The surface this binder covers on its target, the AP2 domain-containing protein from the Bacillus cereus group, has two parts. One is a face of β-strands carrying phenylalanines, a histidine and some basic side chains. The other is a helix that offers greasy side chains alongside acidic ones. The binder is a minibinder of 82 residues. Every structure and every binding outcome below was computed by a prediction model; none was measured.

Target sequence: MNASKIKTEVTSKYKGVYFNKRNGKFSAYIQKNRRRLFLGNYEKEEDAAYYYNEREKELHGEFAVLNVLPEDYEPTVPFAPNMIIEQYSKYRGVTYSKRDKRYIAAIHNKGKRFHIGSFMTDRIAAEMYNVAAIEIHKENAILNVFYD
Starting binder sequence: MSKEKDLYINLGKGGIKVKLTKSELKIEKEGKEPYKVNLAKLKKMDEKEMEKVIDKFAGDNENQRFGLKIILKYLIMVVKAQ

The two are predicted to dock like this:
Amino acid sequence: MNASKIKTEVTSKYKGVYFNKRNGKFSAYIQKNRRRLFLGNYEKEEDAAYYYNEREKELHGEFAVLNVLPEDYEPTVPFAPNMIIEQYSKYRGVTYSKRDKRYIAAIHNKGKRFHIGSFMTDRIAAEMYNVAAIEIHKENAILNVFYD
Amino acid sequence: MSKEKDLYINLGKGGIKVKLTKSELKIEKEGKEPYKVNLAKLKKMDEKEMEKVIDKFAGDNENQRFGLKIILKYLIMVVKAQ
């Protein structure tokens, strides 16, 4: 007996929330700079949306676009602490190494990833990325922007 | 830059370490003599001297050559802006 597959592309009404047919729960994900970060599985759709909002605020500050939840909504379960992505950085080409406690700058060129180095701050790593981008792409470089 | 923080940079797996202080640039790698210049000489570093440094520490390693080139260009820019 072959049951027809349930389509899993039906998303929640909430940004970053998806139904996970394997466990029957709602998965939360967030994207920044072409990274998709897993934020956990939740029984309740609104809990997934709540934790998406919290992470969105952390990542984008005043530019965050949040799901609309009831005023003072409180989640019914705690956040899964091991799902916080600490290797994430707000800059293009920059990731964080928790093991080394340093920010890594890298750039792609002709399908290959070139490691530039590791740095104490994400700002310096982002500046290094910009130098590399200009070296490779010249006037077509896409750069990190700083508001000082 | 308004602060004279030391910059401490590691280049991947090759063991090349770059440090910029208020007084000097230092580049070191296990088994190699350190390269050290004061900031005045760093400001005047041309591409020929840059290539000599890259050859010494990175050799034929494409990734290390690129990384060290980018780092040196950045540090020269930083020092010249002061």

The starting binder meets this surface with strand 1 and helix 3. On helix 3, Phe66 sits among the target's Ile107, Phe114, Ala132 and Ile136, while Ile70 reaches Met128 and Val131. Lys69 and Lys73 pair with the target's Glu135, and Tyr74 hydrogen-bonds to Glu127. On strand 1, Ile9 lies against the target's Phe119.

Q: The binder's Leu11 (strand 1) lightly touches the target's His115 and Ile116. On helix 3, Glu62 grazes Phe114, and Phe66 fills the pocket described above. Does Leu11Arg/Glu62Pro/Phe66Tyr reduce binding to the target?

A: Yes, it is predicted to reduce it, so the start remains the best design so far. Arg11 still brushes His115, Pro62 loses the target, and Tyr66 gives up Ile136 but gains Ile116. Ile9 also leaves Phe119, and the backbone bond from Asn10 to Ser118 is lost. Proline suits the inside of a helix poorly, which may contribute, but the three substitutions can't be separated.

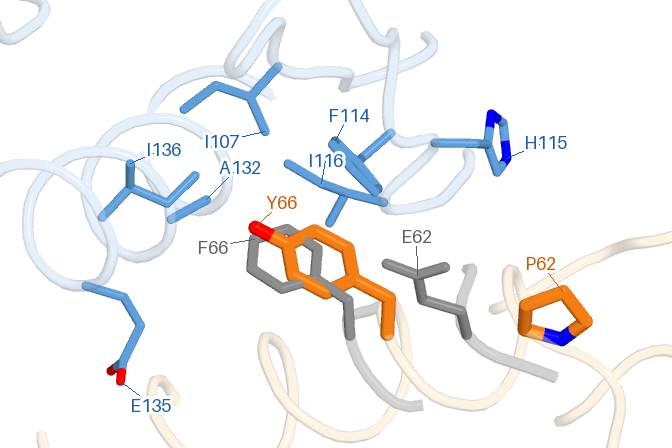
Close-up of Phe66Tyr and Glu62Pro near the target's Phe114, Ile116 and Ile136, with the old side chains gray, the new ones orange and the target's residues blue. The close-ups each come from a single predicted structure, whose polar contacts are dashed; a bond that most other predictions lack is treated as absent in the text.

Q: Ile70, on helix 3, contacts the target's Ile116, Met128, Val131, Ala132 and Glu135. Would Ile70Ala be considered an affinity-maturing change?

A: No, it erodes predicted affinity, and by a large margin; the best design so far is unchanged. The model no longer places the binder with confidence, so Ala70 has no contacts to interpret. As this is a single substitution, the loss belongs to it. Alanine is probably too small to fill the space isoleucine occupied.

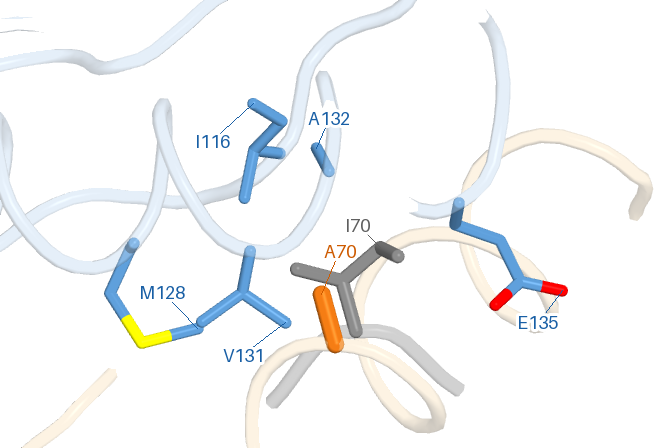
Close-up of Ile70Ala, with the target's Ile116, Met128, Val131, Ala132 and Glu135.

Q: Asn10 (strand 1) shares a backbone-to-backbone hydrogen bond with the target's Ser118. On helix 3, Lys69 forms a salt bridge with Glu135, and Met77 lightly touches Val131. Would the Asn10Gln/Lys69Arg/Met77Leu variant be a stronger or a weaker candidate for binding the target?

A: Weaker, the model predicts, and the best design so far stays. Gln10 only grazes Gly117 and Ser118, Arg69 keeps its positive charge but has just a light contact with Glu135, and Leu77 loses the target. The weakened charge pairing may matter, though the steps taken together don't show which substitution costs most.

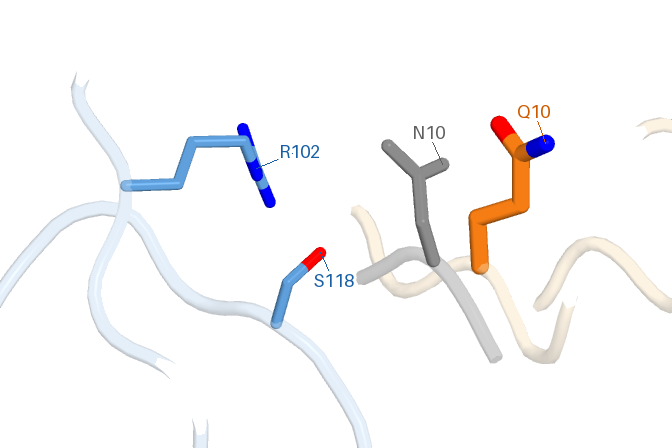
Close-up of Asn10Gln, with the target's Arg102 and Ser118.

Q: Gly67, on helix 3, has only slight contact with the target's His115 and Ile116. True or false: Gly67Leu makes the binder a weaker binder of the target.

A: False; its predicted binding barely shifts, and the best design so far is kept. Leu67 now presses on Phe114 and Ile116, and both Phe66 and Lys69 gain Glu135. Against that, Asn10 loses its backbone bond to Ser118 and Phe66 loses Ile107. These gains and losses plausibly offset each other.

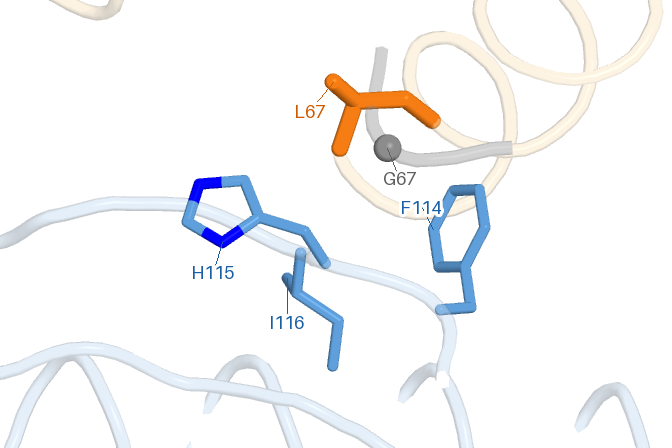
Close-up of Gly67Leu, with the target's Phe114, His115 and Ile116.

Q: Gly12, in the loop after strand 1, just touches the target's His115. Does Gly12Lys reduce binding to the target?

A: No, it is predicted to increase it, and Gly12Lys is carried forward in the new best design so far. Yet Lys12 has no lasting contact with the target here. Ile71 gains Phe119 while Ile9 loses it, and the backbone bond from Asn10 to Ser118 goes. The contacts don't explain the improvement.

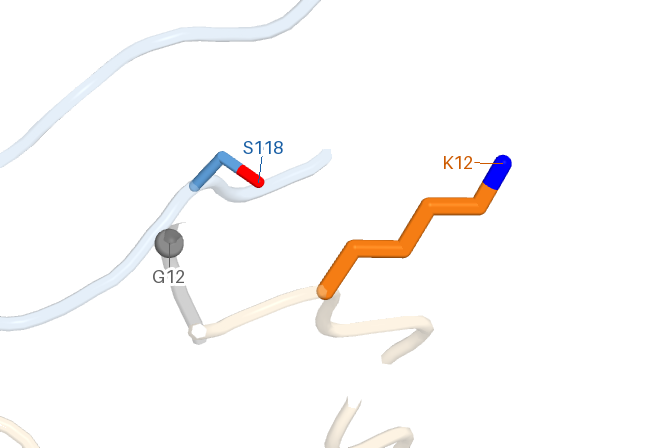
Close-up of Gly12Lys, with the old binder laid onto the new pose and the target's Ser118 drawn.

Q: Lys3, in a loop, has no steady target contact, and Asn10 now only touches Ser118. Tyr74, on helix 3, hydrogen-bonds to the target's Glu127 and also lies against Met128 and Val131. Would Lys3Phe/Asn10Gln/Tyr74Glu be considered an affinity-maturing change?

A: No, it erodes predicted affinity, and the best design so far stands. Phe3 finds no partner, Gln10 regains the backbone bond with Ser118, and Met1 newly reaches Ile124 and Glu127. Glu74 keeps Met128 and Val131 but sits close to Glu127. Repulsion between those two negative charges is a likely factor, though not an isolated one.

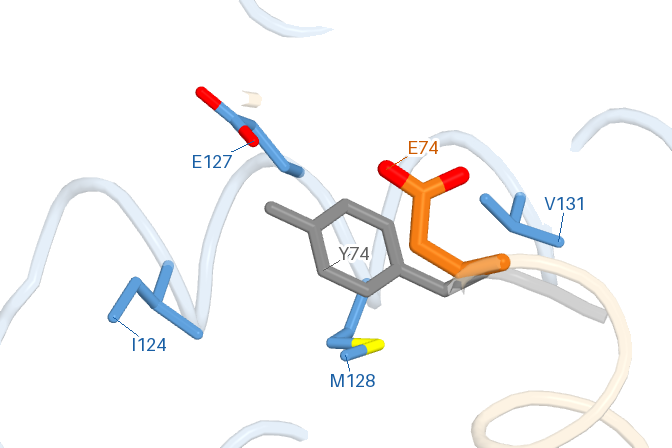
Close-up of Tyr74Glu, with the target's Ile124, Glu127, Met128 and Val131.

Q: Lys13, in the loop after strand 1, has no steady target contact. On helix 3, Asn63 lightly touches the target's Arg113, Phe114 and His115, and Lys69 pairs with Glu135. Would the Lys13Val/Asn63Phe/Lys69Arg variant be a stronger or a weaker candidate for binding the target?

A: Much weaker, by prediction, so the best design so far remains. The binder shifts on the target. Phe63 rests on Phe114, Val13 touches nothing steadily, Arg69 barely meets Glu135, and Ile71 loses Phe119. The bulkier Phe63 might help push the binder out of place, but the three substitutions arrive together.

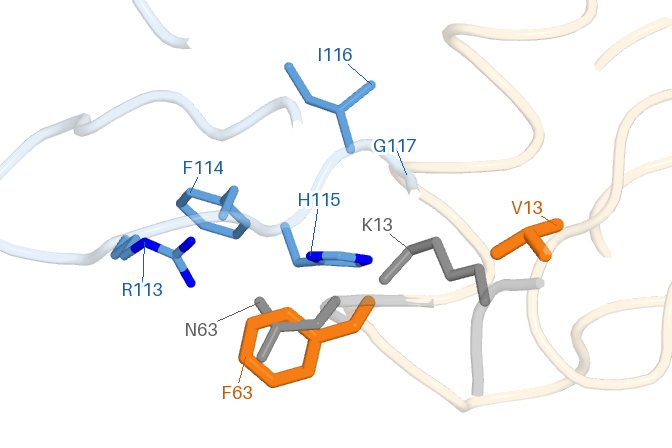
Close-up of Asn63Phe and Lys13Val, with the target's Arg113, Phe114, His115, Ile116 and Gly117.

Q: Asn10 touches Ser118 lightly, Val18 (strand 2) has no steady target contact, and Gly67 grazes His115 and Ile116. True or false: Asn10Tyr/Val18Ile/Gly67Ala makes the binder a weaker binder of the target.

A: False, it is predicted to become a stronger binder, and all three substitutions are carried forward. Ala67 now lies against Ile116, and Ile9 regains Phe119 while Ile71 loses it. Neither Tyr10 nor Ile18 has a steady target contact. The small greasy contact from Ala67 may help, but the credit can't be divided.

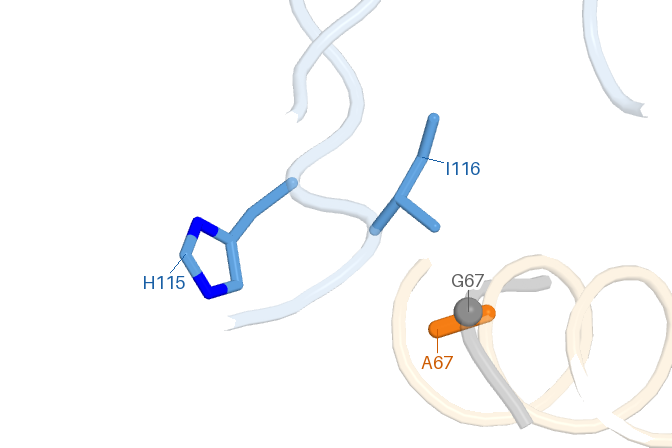
Close-up of Gly67Ala, with the target's His115 and Ile116.

Q: Glu30 lies in a loop with no steady target contact. Does Glu30Lys reduce binding to the target?

A: No, predicted binding holds at about the same level, and the best design so far is kept. Lys30 makes no steady contact either. Reversing a charge this far from the interface probably has little to act on.

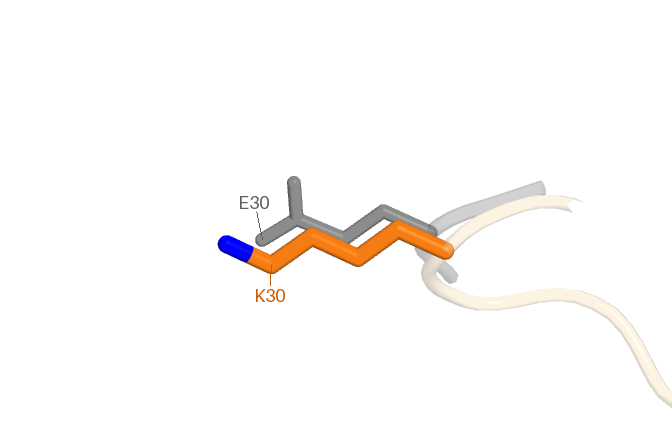
Close-up of Glu30Lys, where no target residue is close enough to be drawn.

Q: Three helix 3 residues change here. Phe66 contacts the target's Ile107, Phe114, Ala132 and Ile136; Ile70 contacts Ile116, Met128, Val131, Ala132 and Glu135; Ile71 contacts Met128. Would Phe66Leu/Ile70Thr/Ile71Met be considered an affinity-maturing change?

A: No, it erodes predicted affinity, and the best design so far holds its place. Leu66 keeps only Phe114 and Ile136, and Thr70 loses Ile116 and Glu135. Met71 adds Phe119, Leu11 gains Phe119 and Met128, and Lys13 hydrogen-bonds to the backbone of His115, while Ile9 loses Phe119. The smaller Leu66 and the more polar Thr70 probably fill the greasy surface less well.

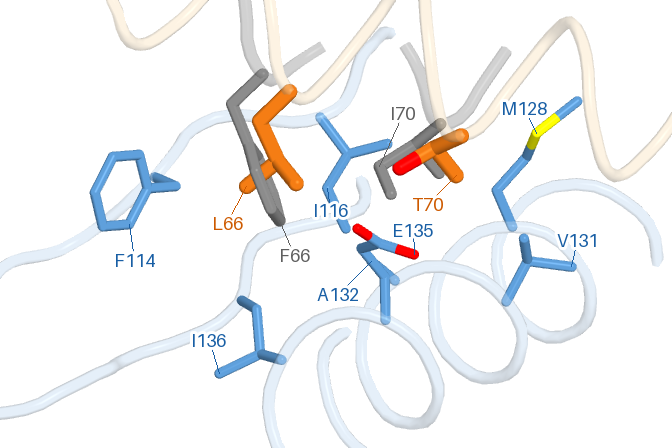
Close-up of Ile70Thr and Phe66Leu, with the target's Phe114, Ile116, Met128, Val131, Ala132 and Ile136 among the residues drawn.

Q: Leu11 touches the target's Ile116 and Gly117 lightly, Phe66 occupies its pocket as before, and Ala67 lies against Ile116. Would the Leu11Gln/Phe66Gln/Ala67Glu variant be a stronger or a weaker candidate for binding the target?

A: Far weaker, the model predicts, and the best design so far is untouched. No trustworthy placement remains, so the new side chains have no contacts to report. Putting polar and charged groups against greasy residues is a likely cause, shared among three substitutions.

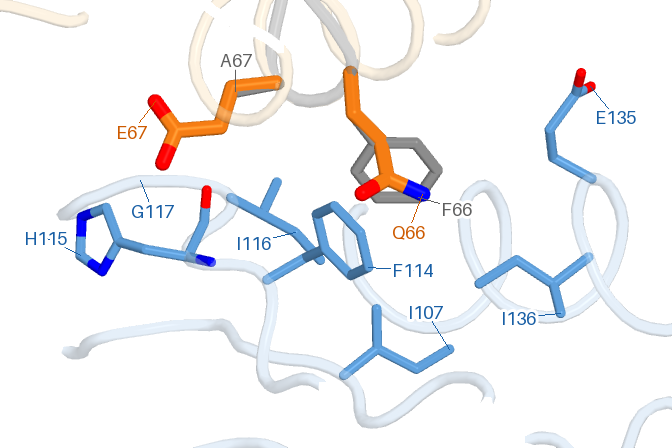
Close-up of Phe66Gln and Ala67Glu laid onto the earlier design's pose, with the target's Ile107, Phe114, Ile116 and Ile136 among the residues drawn.

Q: Leu7, on strand 1, lightly touches the target's Ile124. Glu62, on helix 3, forms a salt bridge with Lys112 and lies against Phe114. True or false: Leu7Met/Glu62His makes the binder a weaker binder of the target.

A: True, it is predicted to become weaker, and the best design so far stays. Met7 touches Ile124 much as leucine did. His62 keeps Phe114 but not the salt bridge, and Asn63 loses His115, including a hydrogen bond to its backbone. Losing the negative charge opposite Lys112 is a plausible reason, though the pair was changed together.

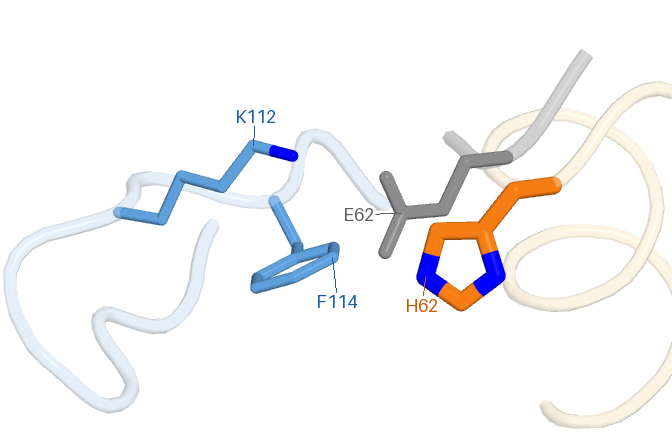
Close-up of Glu62His, with the target's Lys112 and Phe114.

Q: Lys13 sits in the loop after strand 1 without a steady target contact. Does Lys13Leu reduce binding to the target?

A: Yes, it is predicted to reduce it, and the best design so far is retained. Leu13 just reaches Ile116 and Leu11 gains Phe119, but Ile9 loses Phe119 and Ile70 loses Ile116. The added greasy contact seems not to repay those losses.

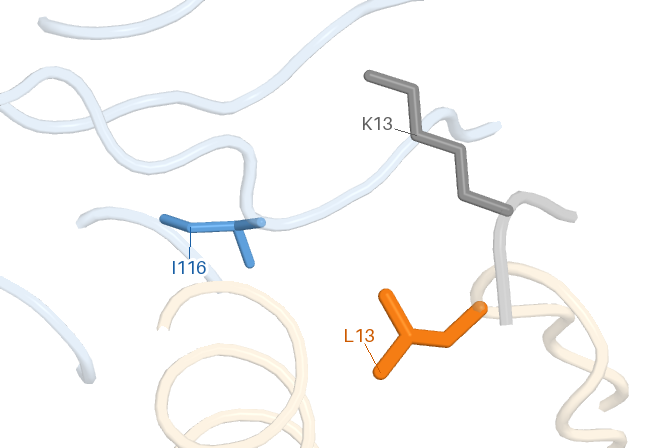
Close-up of Lys13Leu, with the old binder laid onto the new pose and the target's Ile116 drawn.

Q: Phe66 fills the pocket of Ile107, Phe114, Ala132 and Ile136. Tyr74 hydrogen-bonds to Glu127 and lies against Met128 and Val131. Would Phe66Val/Tyr74Leu be considered an affinity-maturing change?

A: No, predicted affinity erodes heavily, and the best design so far is unchanged. The binder can't be placed reliably, so neither new side chain has contacts to read. Valine is smaller than phenylalanine, and leucine can't replace tyrosine's hydrogen bond; either or both may be responsible.

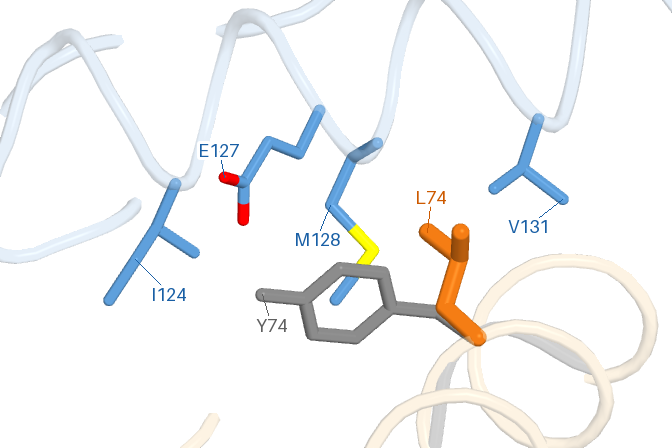
Close-up of Tyr74Leu laid onto the earlier design's pose, with the target's Ile124, Glu127, Met128 and Val131.

Q: Lys12 now forms a salt bridge with the target's Asp100, though it also sits near the like-charged Arg99. On helix 3, Ile70 keeps its broad greasy contact and Lys73 pairs with Glu135. Would the Lys12Gln/Ile70Val/Lys73Ala variant be a stronger or a weaker candidate for binding the target?

A: Weaker, by prediction, so the best design so far stays. Gln12 has no steady contact, Val70 loses Ile116 and Glu135, and Ala73 only touches Val131. Phe66 and Lys69 both gain contact with Glu135. Two positive charges facing acidic partners are gone, a likely but unseparated part of the loss.

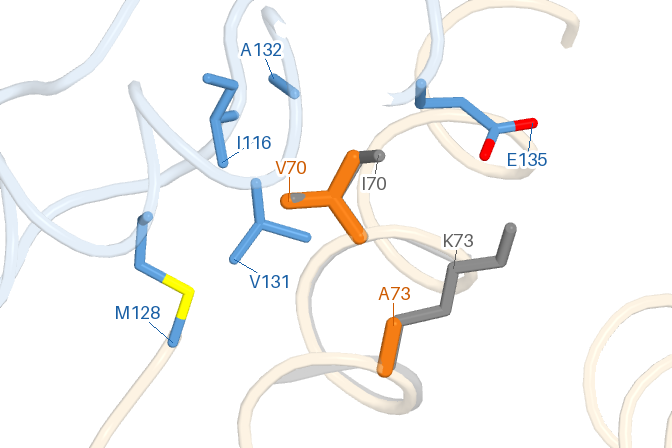
Close-up of Ile70Val and Lys73Ala, with the target's Ile116, Met128, Val131, Ala132 and Glu135.

Q: Leu11 touches the target's Ile116 and Gly117 lightly, and Leu20, on strand 2, has no steady target contact. True or false: Leu11Ile/Leu20Phe makes the binder a weaker binder of the target.

A: False, it is predicted to become a stronger binder, and both substitutions are carried forward. Ile11 still only touches His115 and Ile116, and Phe20 stays clear of the target. Nearby, Leu7 settles on Ile124, the backbone of Tyr8 hydrogen-bonds to Arg102, and Tyr10 lies against Arg102. These contacts may account for the gain, but how the two substitutions bring them about isn't clear.

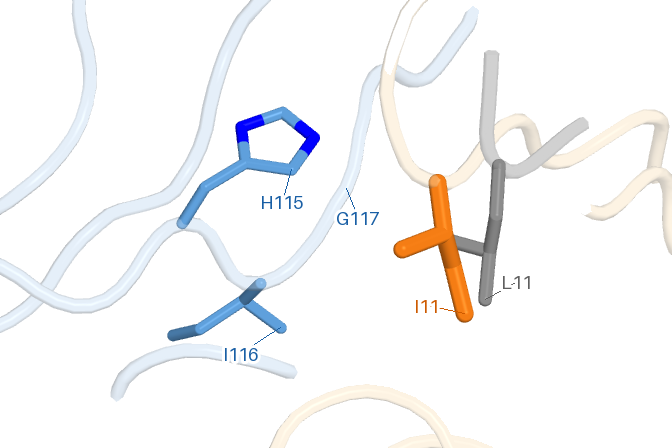
Close-up of Leu11Ile, with the target's His115, Ile116 and Gly117.

Q: Ile9 lies against the target's Phe119. Asn63 contacts Phe114 and His115 and hydrogen-bonds to the backbone of His115. Tyr74 holds Glu127, Met128 and Val131. Does Ile9Ser/Asn63Met/Tyr74Asn reduce binding to the target?

A: Yes, it is predicted to reduce it greatly, and the best design so far stays in place. The model finds no dependable placement, leaving no new contacts to describe. Serine and asparagine are smaller and less greasy than the residues they replace, which may be part of the cause.

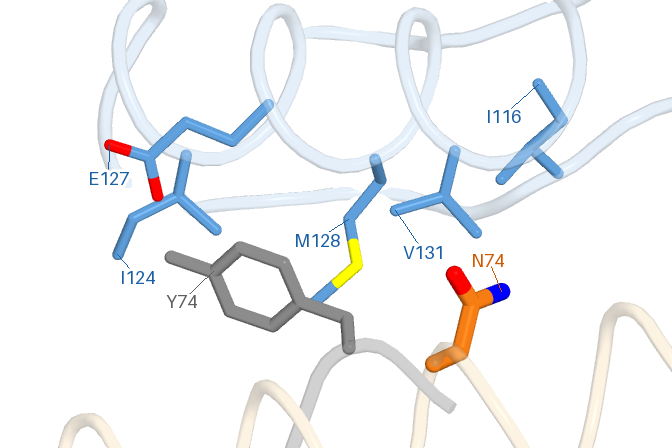
Close-up of Tyr74Asn, with the target's Ile116, Ile124, Glu127, Met128 and Val131.

The overall best is therefore the design carrying Asn10Tyr, Leu11Ile, Gly12Lys, Val18Ile, Leu20Phe and Gly67Ala, predicted to bind far better than the start.

Final binder sequence: MSKEKDLYIYIKKGGIKIKFTKSELKIEKEGKEPYKVNLAKLKKMDEKEMEKVIDKFAGDNENQRFALKIILKYLIMVVKAQ

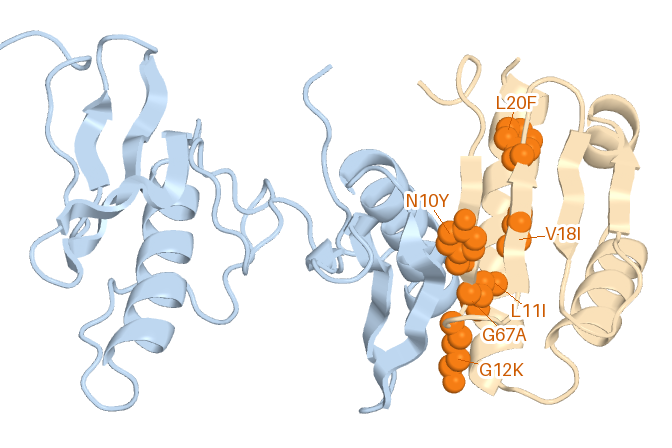
The whole final complex, with the target pale blue, the binder pale orange and the side chains that differ from the start shown as orange spheres.

What does this target want from a binder? The predictions favor a greasy helix 3 with charged and polar groups around it. Position 70 has the clearest evidence: isoleucine suits it, alanine alone is very costly, and threonine and valine appear only in weaker combinations. Position 66 favors phenylalanine, since tyrosine, leucine, valine and glutamine all accompany losses. Position 74 favors tyrosine, which can both touch greasy residues and hydrogen-bond to Glu127; glutamate, leucine and asparagine all appear in weaker variants.

Lysines at 69 and 73 suit the acidic Glu135, and glutamate at 62 suits the basic Lys112, though their replacements were never tested alone. Position 63 seems to favor asparagine over phenylalanine or methionine, with the same doubt. Position 67 tolerates leucine, and alanine there belongs to an improved combination; glutamate came with a large loss.

On strand 1, the predictions favor isoleucine at 9 against Phe119, and tyrosine at 10 and isoleucine at 11 as parts of improved combinations. In the loop, lysine at 12 helps on its own, and lysine at 13 is better left alone than made leucine. The main things to avoid are shrinking the greasy side chains of helix 3, placing polar groups among them, and setting a negative charge beside Glu127.